Q: The target is a heme-binding protein from Pseudomonadota: MRVLMRQSAFALILSGLATPGALAAGSHLVSSQKLDWETATKLASEAVRICAAQGYSVTAAVVDPSGHQQAVVKGDTVPLQSLSVSYRKAYTAFSYGQAFDKNTTSELINAKLAGPENGALNTIPEVLFVPGGVTLRKADHRVIGGLGVSGAPGGDKDEACAKDAVAELQGEFQ

The starting nanobody, numbered sequentially along its chain, is: QVQLVESGGGLVQVGGSLRLSCVVSGSTFSTALVGWYRQAPGKRREMVADIFSSGSTVYAGSVKGRFTISRDNAKKTSYLQMNNVKPEDTGVYYCRLISSLDYWGQGTQVTVSS

Structure prediction before any mutation:
Amino acid sequence: MRVLMRQSAFALILSGLATPGALAAGSHLVSSQKLDWETATKLASEAVRICAAQGYSVTAAVVDPSGHQQAVVKGDTVPLQSLSVSYRKAYTAFSYGQAFDKNTTSELINAKLAGPENGALNTIPEVLFVPGGVTLRKADHRVIGGLGVSGAPGGDKDEACAKDAVAELQGEFQ
Amino acid sequence: QVQLVESGGGLVQVGGSLRLSCVVSGSTFSTALVGWYRQAPGKRREMVADIFSSGSTVYAGSVKGRFTISRDNAKKTSYLQMNNVKPEDTGVYYCRLISSLDYWGQGTQVTVSS
């Protein structure tokens, strides 16, 4: 009989919780993924660049799964309110894109999430049901954040810039 | 150069009706969230009604059943029909447009007299 086997078994159990995370069954913790800051910044920059190529100065904001801004890129001449509007579009696309399996704030509007049955949602300061937000998804379709754009001559044009930026960088969302 | 021009404010007797209009220029209107807000003397600005691009509407509890928000996308115009007005409806009414940016009109005064 060896006492070392019991100590090695306890150490292996603790090591199993600290190593290949898929093996942490019974921990009552879950993992979530988000873009790293370099990729989030690149995505926001690309949305600004795509809109700029069309003559639009915009702000792009990326939110992570905490619902907070992770990256913000403000174009050179876009007005100050684009900072709050881009954030609110990104937040809305993230939070309700996940809850209702939608990919854009336009799709959320068309699903009547802004209707009387959901009137309390409009009291949430971060919520904005206006085109220009895109839900960020991994290849397995899990939501990892949101992208919002503000400053083009219409929320539909904001959303087009956001969708094009996501499409260009989608290969980096594994 | 987005402009929001409110009109239709003025004096109205208790129990009367008034229709406010907001004409929008310089922005895409059809995809925008359009709202009416008000500020009574000594109070904070409060939401009265919102109309989304889908046509769905939301009202403050204090005006539900008495006020109706509508929009005419062809005319880039939002309306607030105020029926059965009460003294507490007195205030400055502001049009709000959220499209790519967040815009406010100059406000129009509504005064409910007995």

A: All structures and changes in binding here are predictions, not measurements.

Q: What does V58L/I98V do? The binder's V58, in CDR2, touches target G119, and I98, in CDR3, rests against target L128 and V130.

A: It ranks about the same, so the starting design remains the baseline. L58 additionally reaches target N122, while V98 keeps the same partners. These conservative changes may matter little, or may offset each other.

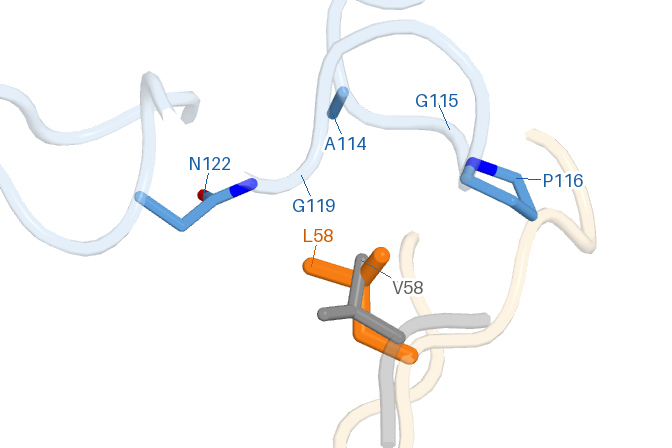
V58L near target G119 and N122, with the old side chain gray, the new one orange and target residues blue. Dashes in these pictures mark polar contacts in a single prediction; the description keeps to bonds found in a majority of the models.

Q: And L33H/R96F? L33 in CDR1 contacts target V130, and R96 in CDR3 lies near the similarly positive target R88.

A: This variant is predicted to bind worse. H33 only grazes target L128 and V130, F96 finds no lasting partner, and binder F52 loses target A114 and F129. The lost packing may outweigh both the relief of charge repulsion and the new contacts elsewhere.

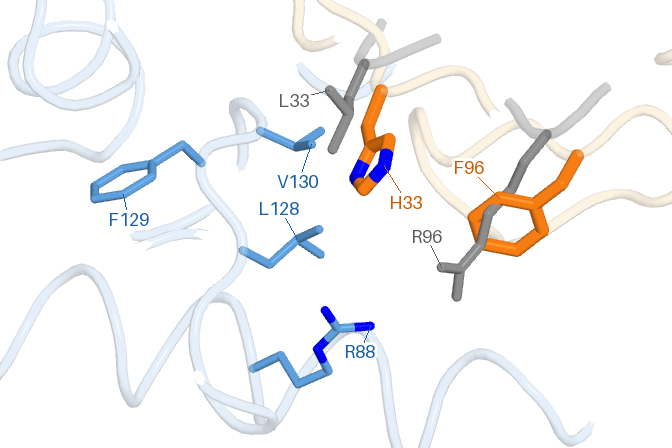
L33H/R96F with target R88, L128, F129 and V130.

Q: What about S56K/S99R? S56 in CDR2 brushes target A114 and G115, and S99 in CDR3 skims target K89, V130, P131, G155 and D158.

A: It ranks far worse, with no reliable model of the complex. Long, positive side chains may be hard to fit where serines sat, particularly near target K89, though either change could be responsible.

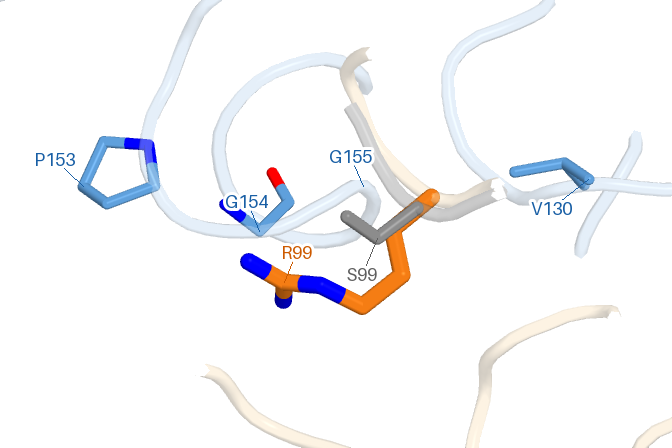
S99R beside target V130, P153, G154 and G155.

Q: How does S100N/L101I fare in CDR3? S100 hydrogen-bonds with target S150, G151, A152 and D158, while L101 nestles against target P79, Q81, S82 and G151.

A: The calculation strongly disfavors it and cannot place the binder with confidence. Asparagine may be too large for serine's hydrogen-bond network, and isoleucine branches closer to the backbone than leucine, which could spoil the fit.

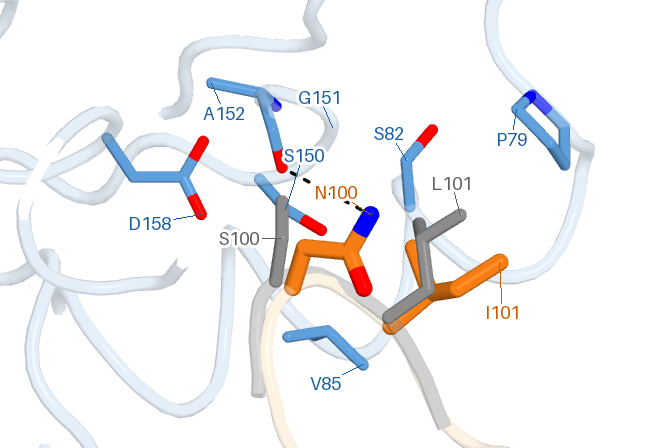
S100N/L101I among target P79, S82, S150, G151 and D158.

Q: What happens with L101F/D102K? L101 lies against the patch around target P79, and its CDR3 neighbor D102 makes a backbone hydrogen bond to target Q81.

A: The pair is expected to hurt greatly, and no dependable binding geometry emerges. The aromatic ring could crowd leucine's site, and the charge reversal may add a separate cost.

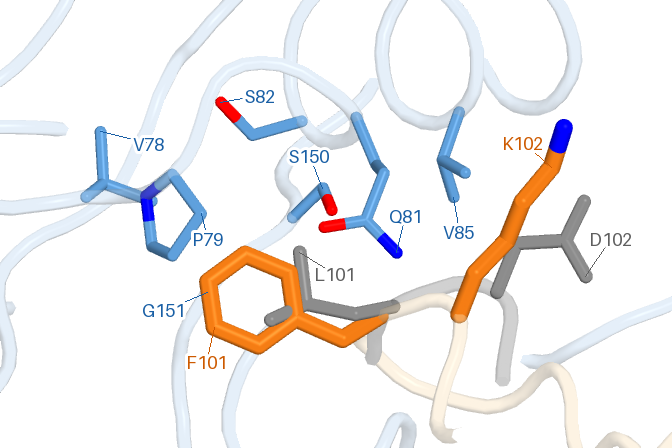
L101F/D102K with target P79, Q81, S82 and G151.

Q: And F52W/V58A, in CDR2? F52 sits against target A114, N122 and F129, and V58 touches target G119.

A: This variant is predicted to bind better and becomes the baseline. W52 keeps those partners and adds a hydrogen bond to the backbone of target F129, while A58 has no persistent contact. Tryptophan's ring NH offers a donor that phenylalanine lacks, which may contribute, but neither change is tested alone.

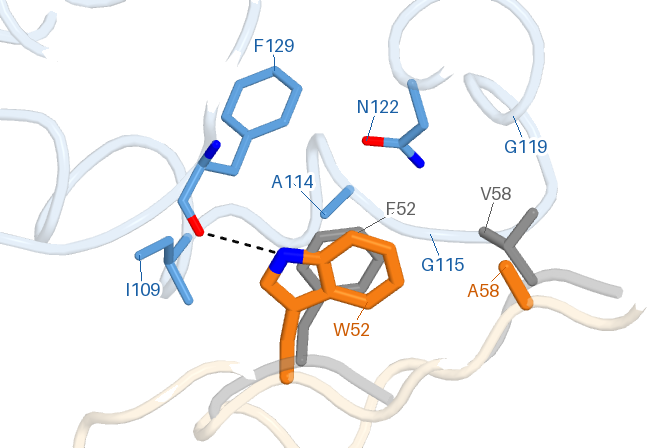
F52W/V58A near target A114, G119, N122 and F129.

Q: What of D50N/W52I? D50 in CDR2 has no stable target partner, and W52 makes the contacts just described.

A: It outperforms the baseline in silico, and both changes carry forward. N50 hydrogen-bonds to the backbone of target N122. I52 still meets target A114 and F129, without tryptophan's hydrogen bond. Other contacts shift: binder T31 gains target P131, S56 bonds to the backbone of target A114, and I98 gains target V85, while binder T28, L33 and S54 lose contacts. A neutral amide can donate to a backbone carbonyl where aspartate cannot, and the smaller I52 may let the binder resettle.

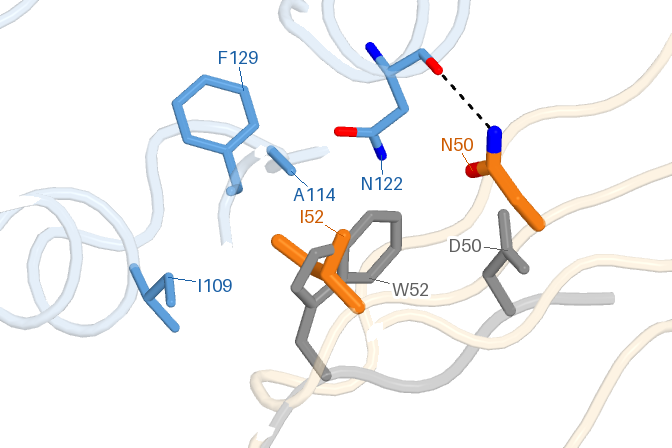
D50N/W52I with target I109, A114, N122 and F129.

Q: How about L101K/D102N? L101 now contacts target P79, S82 and G151, and D102 leans on target Q81.

A: It ranks far below the baseline, and the binder's placement is uncertain. Lysine would put a charge where leucine packs, which is plausibly costly, although N102 may share the blame.

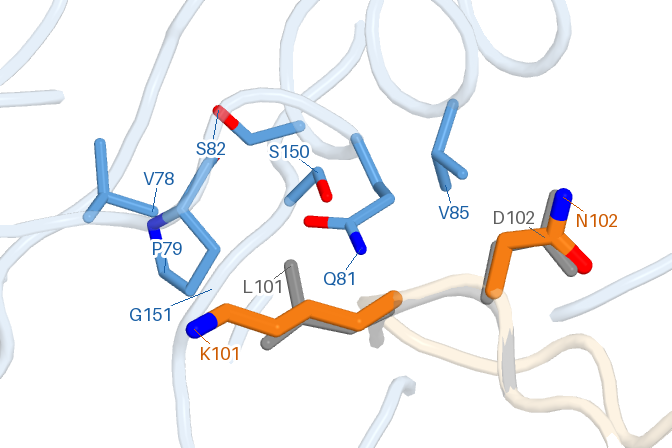
L101K/D102N laid onto the earlier design's pose, near target P79, Q81, S82 and G151.

Q: What does A58L/L101T do? A58 lightly touches target G119, N122 and T123, and L101 still meets target P79, S82 and G151.

A: Predicted binding is much worse, with no convincing arrangement of the complex. Leucine at 58 was tolerated in an earlier background, so suspicion falls on threonine, which is shorter and more polar than L101.

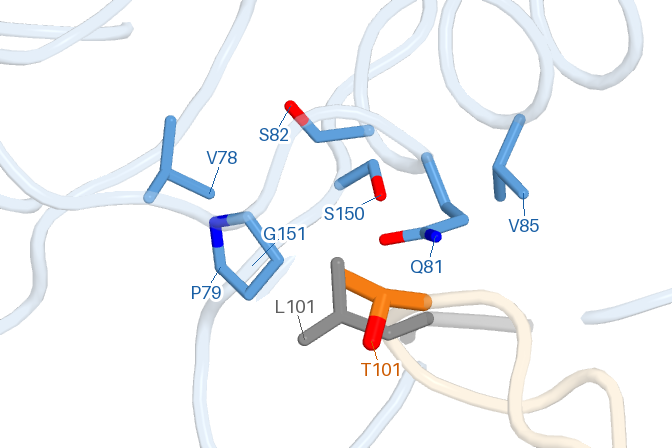
L101T beside target P79, Q81, S82 and G151.

Q: And L33R/S56T? L33 now rests on target L128, and S56 hydrogen-bonds to the backbone of target A114.

A: The calculation favors this variant, making it the new baseline. R33 retains target L128 and hydrogen-bonds to the backbones of target N122 and V127. T56 keeps serine's bond and also presses against target G115. Binder S99 gains a bond to the backbone of target G155, while I52 loses target A114. Arginine's bonds may compensate for its closeness to the positive target R88, and threonine's methyl group may improve packing.

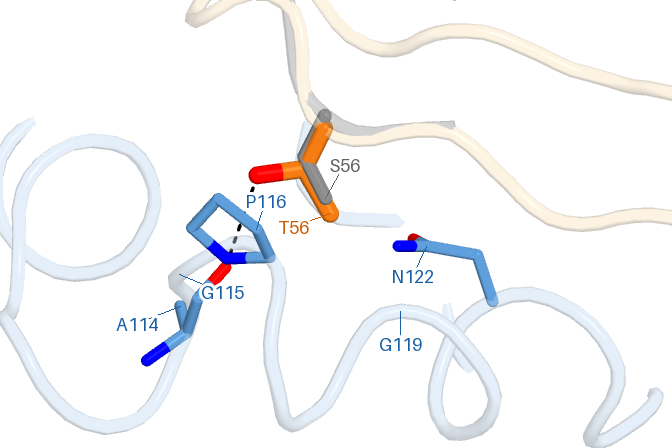
S56T near target A114, G115 and P116.

Q: What happens with L101V/D102H? The old residues still contact target P79, S82 and G151, and target Q81, respectively.

A: It underperforms badly in silico, leaving no trustworthy structure to inspect. Valine is hydrophobic but may lack leucine's reach, and histidine's effect cannot be separated.

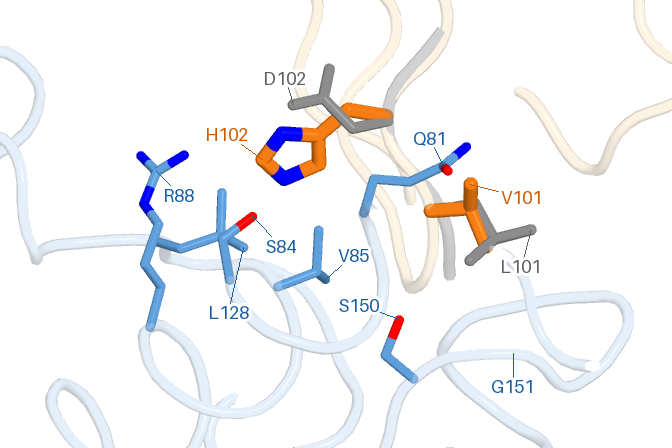
L101V/D102H laid onto the earlier design's pose, near target Q81, V85, R88 and G151.

Q: How does I52E/S53N fare in CDR2? I52 lies against target F129, and S53 just brushes target I109.

A: These changes are expected to hurt severely, and the binding mode is unresolved. Phenylalanine, tryptophan and isoleucine can all offer target F129 a nonpolar surface, so a carboxylate is probably a poor substitute.

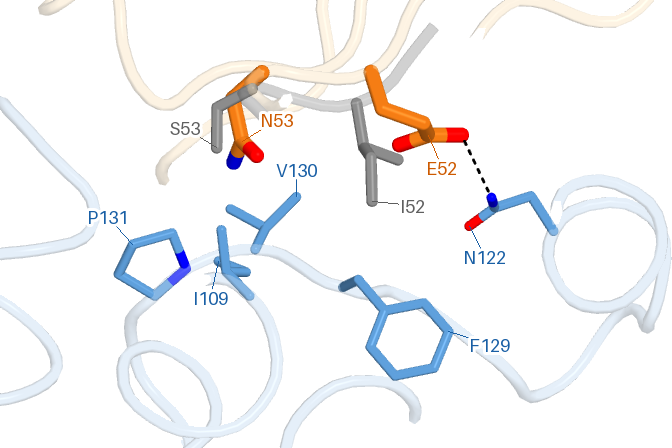
I52E/S53N with target I109, N122 and F129.

Q: What about T57E/D102E? T57 in CDR2 grazes target G119, and D102 touches target Q81.

A: The variant ranks far worse. Both glutamates keep the old contacts, and binder S99 loses its bond to target G155. That small difference does not readily explain so large a drop.

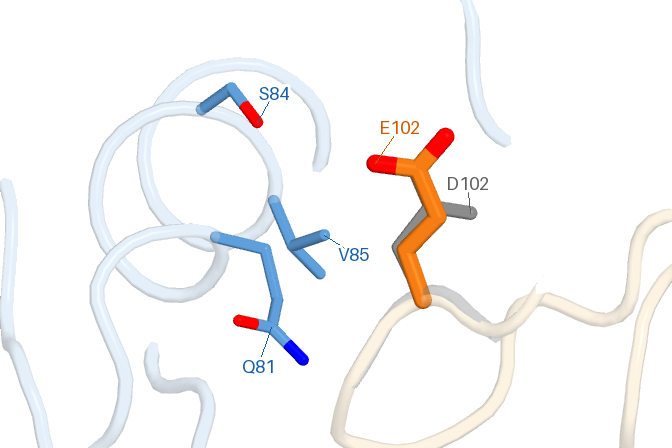
D102E beside target Q81, S84 and V85.

Q: And R33L/I52F, which restores starting residues? R33 bonds to target N122 and V127 and lies along L128, while I52 contacts target F129.

A: It is strongly disfavored by the calculation, with no credible placement of the binder. Leucine cannot make arginine's side-chain hydrogen bonds, and phenylalanine may no longer fit. Both made contacts in the starting design, suggesting that their value depends on their neighbors.

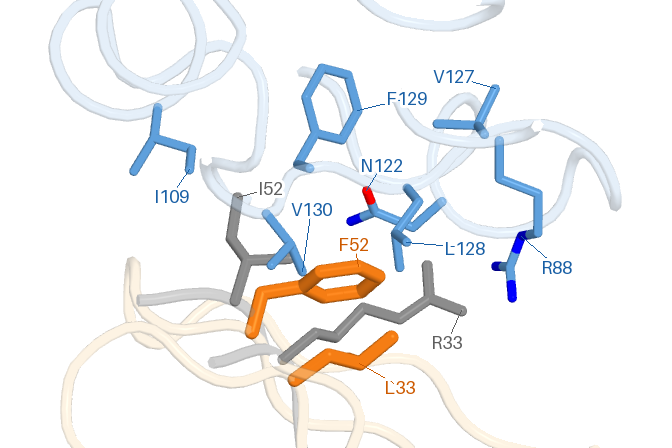
R33L/I52F among target R88, N122, V127, L128 and F129.

Q: What does N50D/T56S do? N50 bonds to the backbone of target N122, and T56 bonds to target A114 and touches G115.

A: It is predicted to bind far worse, so the baseline stands. D50 scarcely meets target N122, whereas S56 bonds to the backbones of target A114 and G115. Binder R33 gains packing against target N122, but M47, I52 and S99 lose contacts with target T123, F129 and G155, respectively. Since serine stays engaged, losing the amide donor at 50 seems the likelier cause.

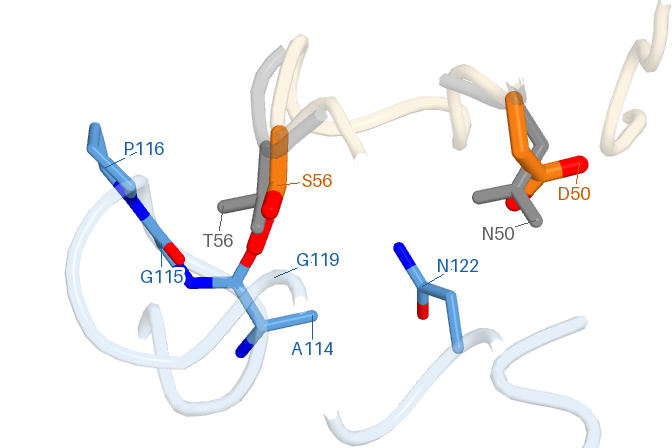
N50D/T56S near target A114, G115 and N122.

Q: Which design ranks best overall?

A: The one carrying L33R/D50N/F52I/S56T/V58A, which is predicted to bind far better than the start and has a confidently modelled interface: QVQLVESGGGLVQVGGSLRLSCVVSGSTFSTARVGWYRQAPGKRREMVANIISSGTTAYAGSVKGRFTISRDNAKKTSYLQMNNVKPEDTGVYYCRLISSLDYWGQGTQVTVSS

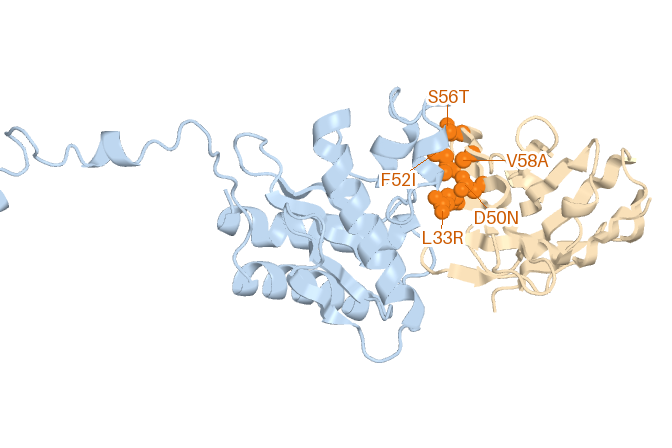
The final complex, with the target pale blue, the binder pale orange and side chains that differ from the start as orange spheres.

Q: What does this target want from a binder?

A: The predictions favor preserving CDR3: hydrophobic I98 against target V85 and L128, small polar S99 and S100 bonding around target S150 to D158, and L101 against target P79, S82 and G151. Every variant replacing L101 or D102 ranks far worse, though always with a second change.

In CDR1 and CDR2, they favor hydrogen-bond donors facing the target's backbone: long R33 for target N122 and V127, neutral N50 for target N122, and T56 for target A114. Nonpolar I52 complements these by covering target F129.

They disfavor variants that enlarge S99 or S100, put acidic residues at binder positions 50, 52 or 57, or restore L33 and F52 in the improved background. Because the changes come in pairs, each single-position preference remains an inference.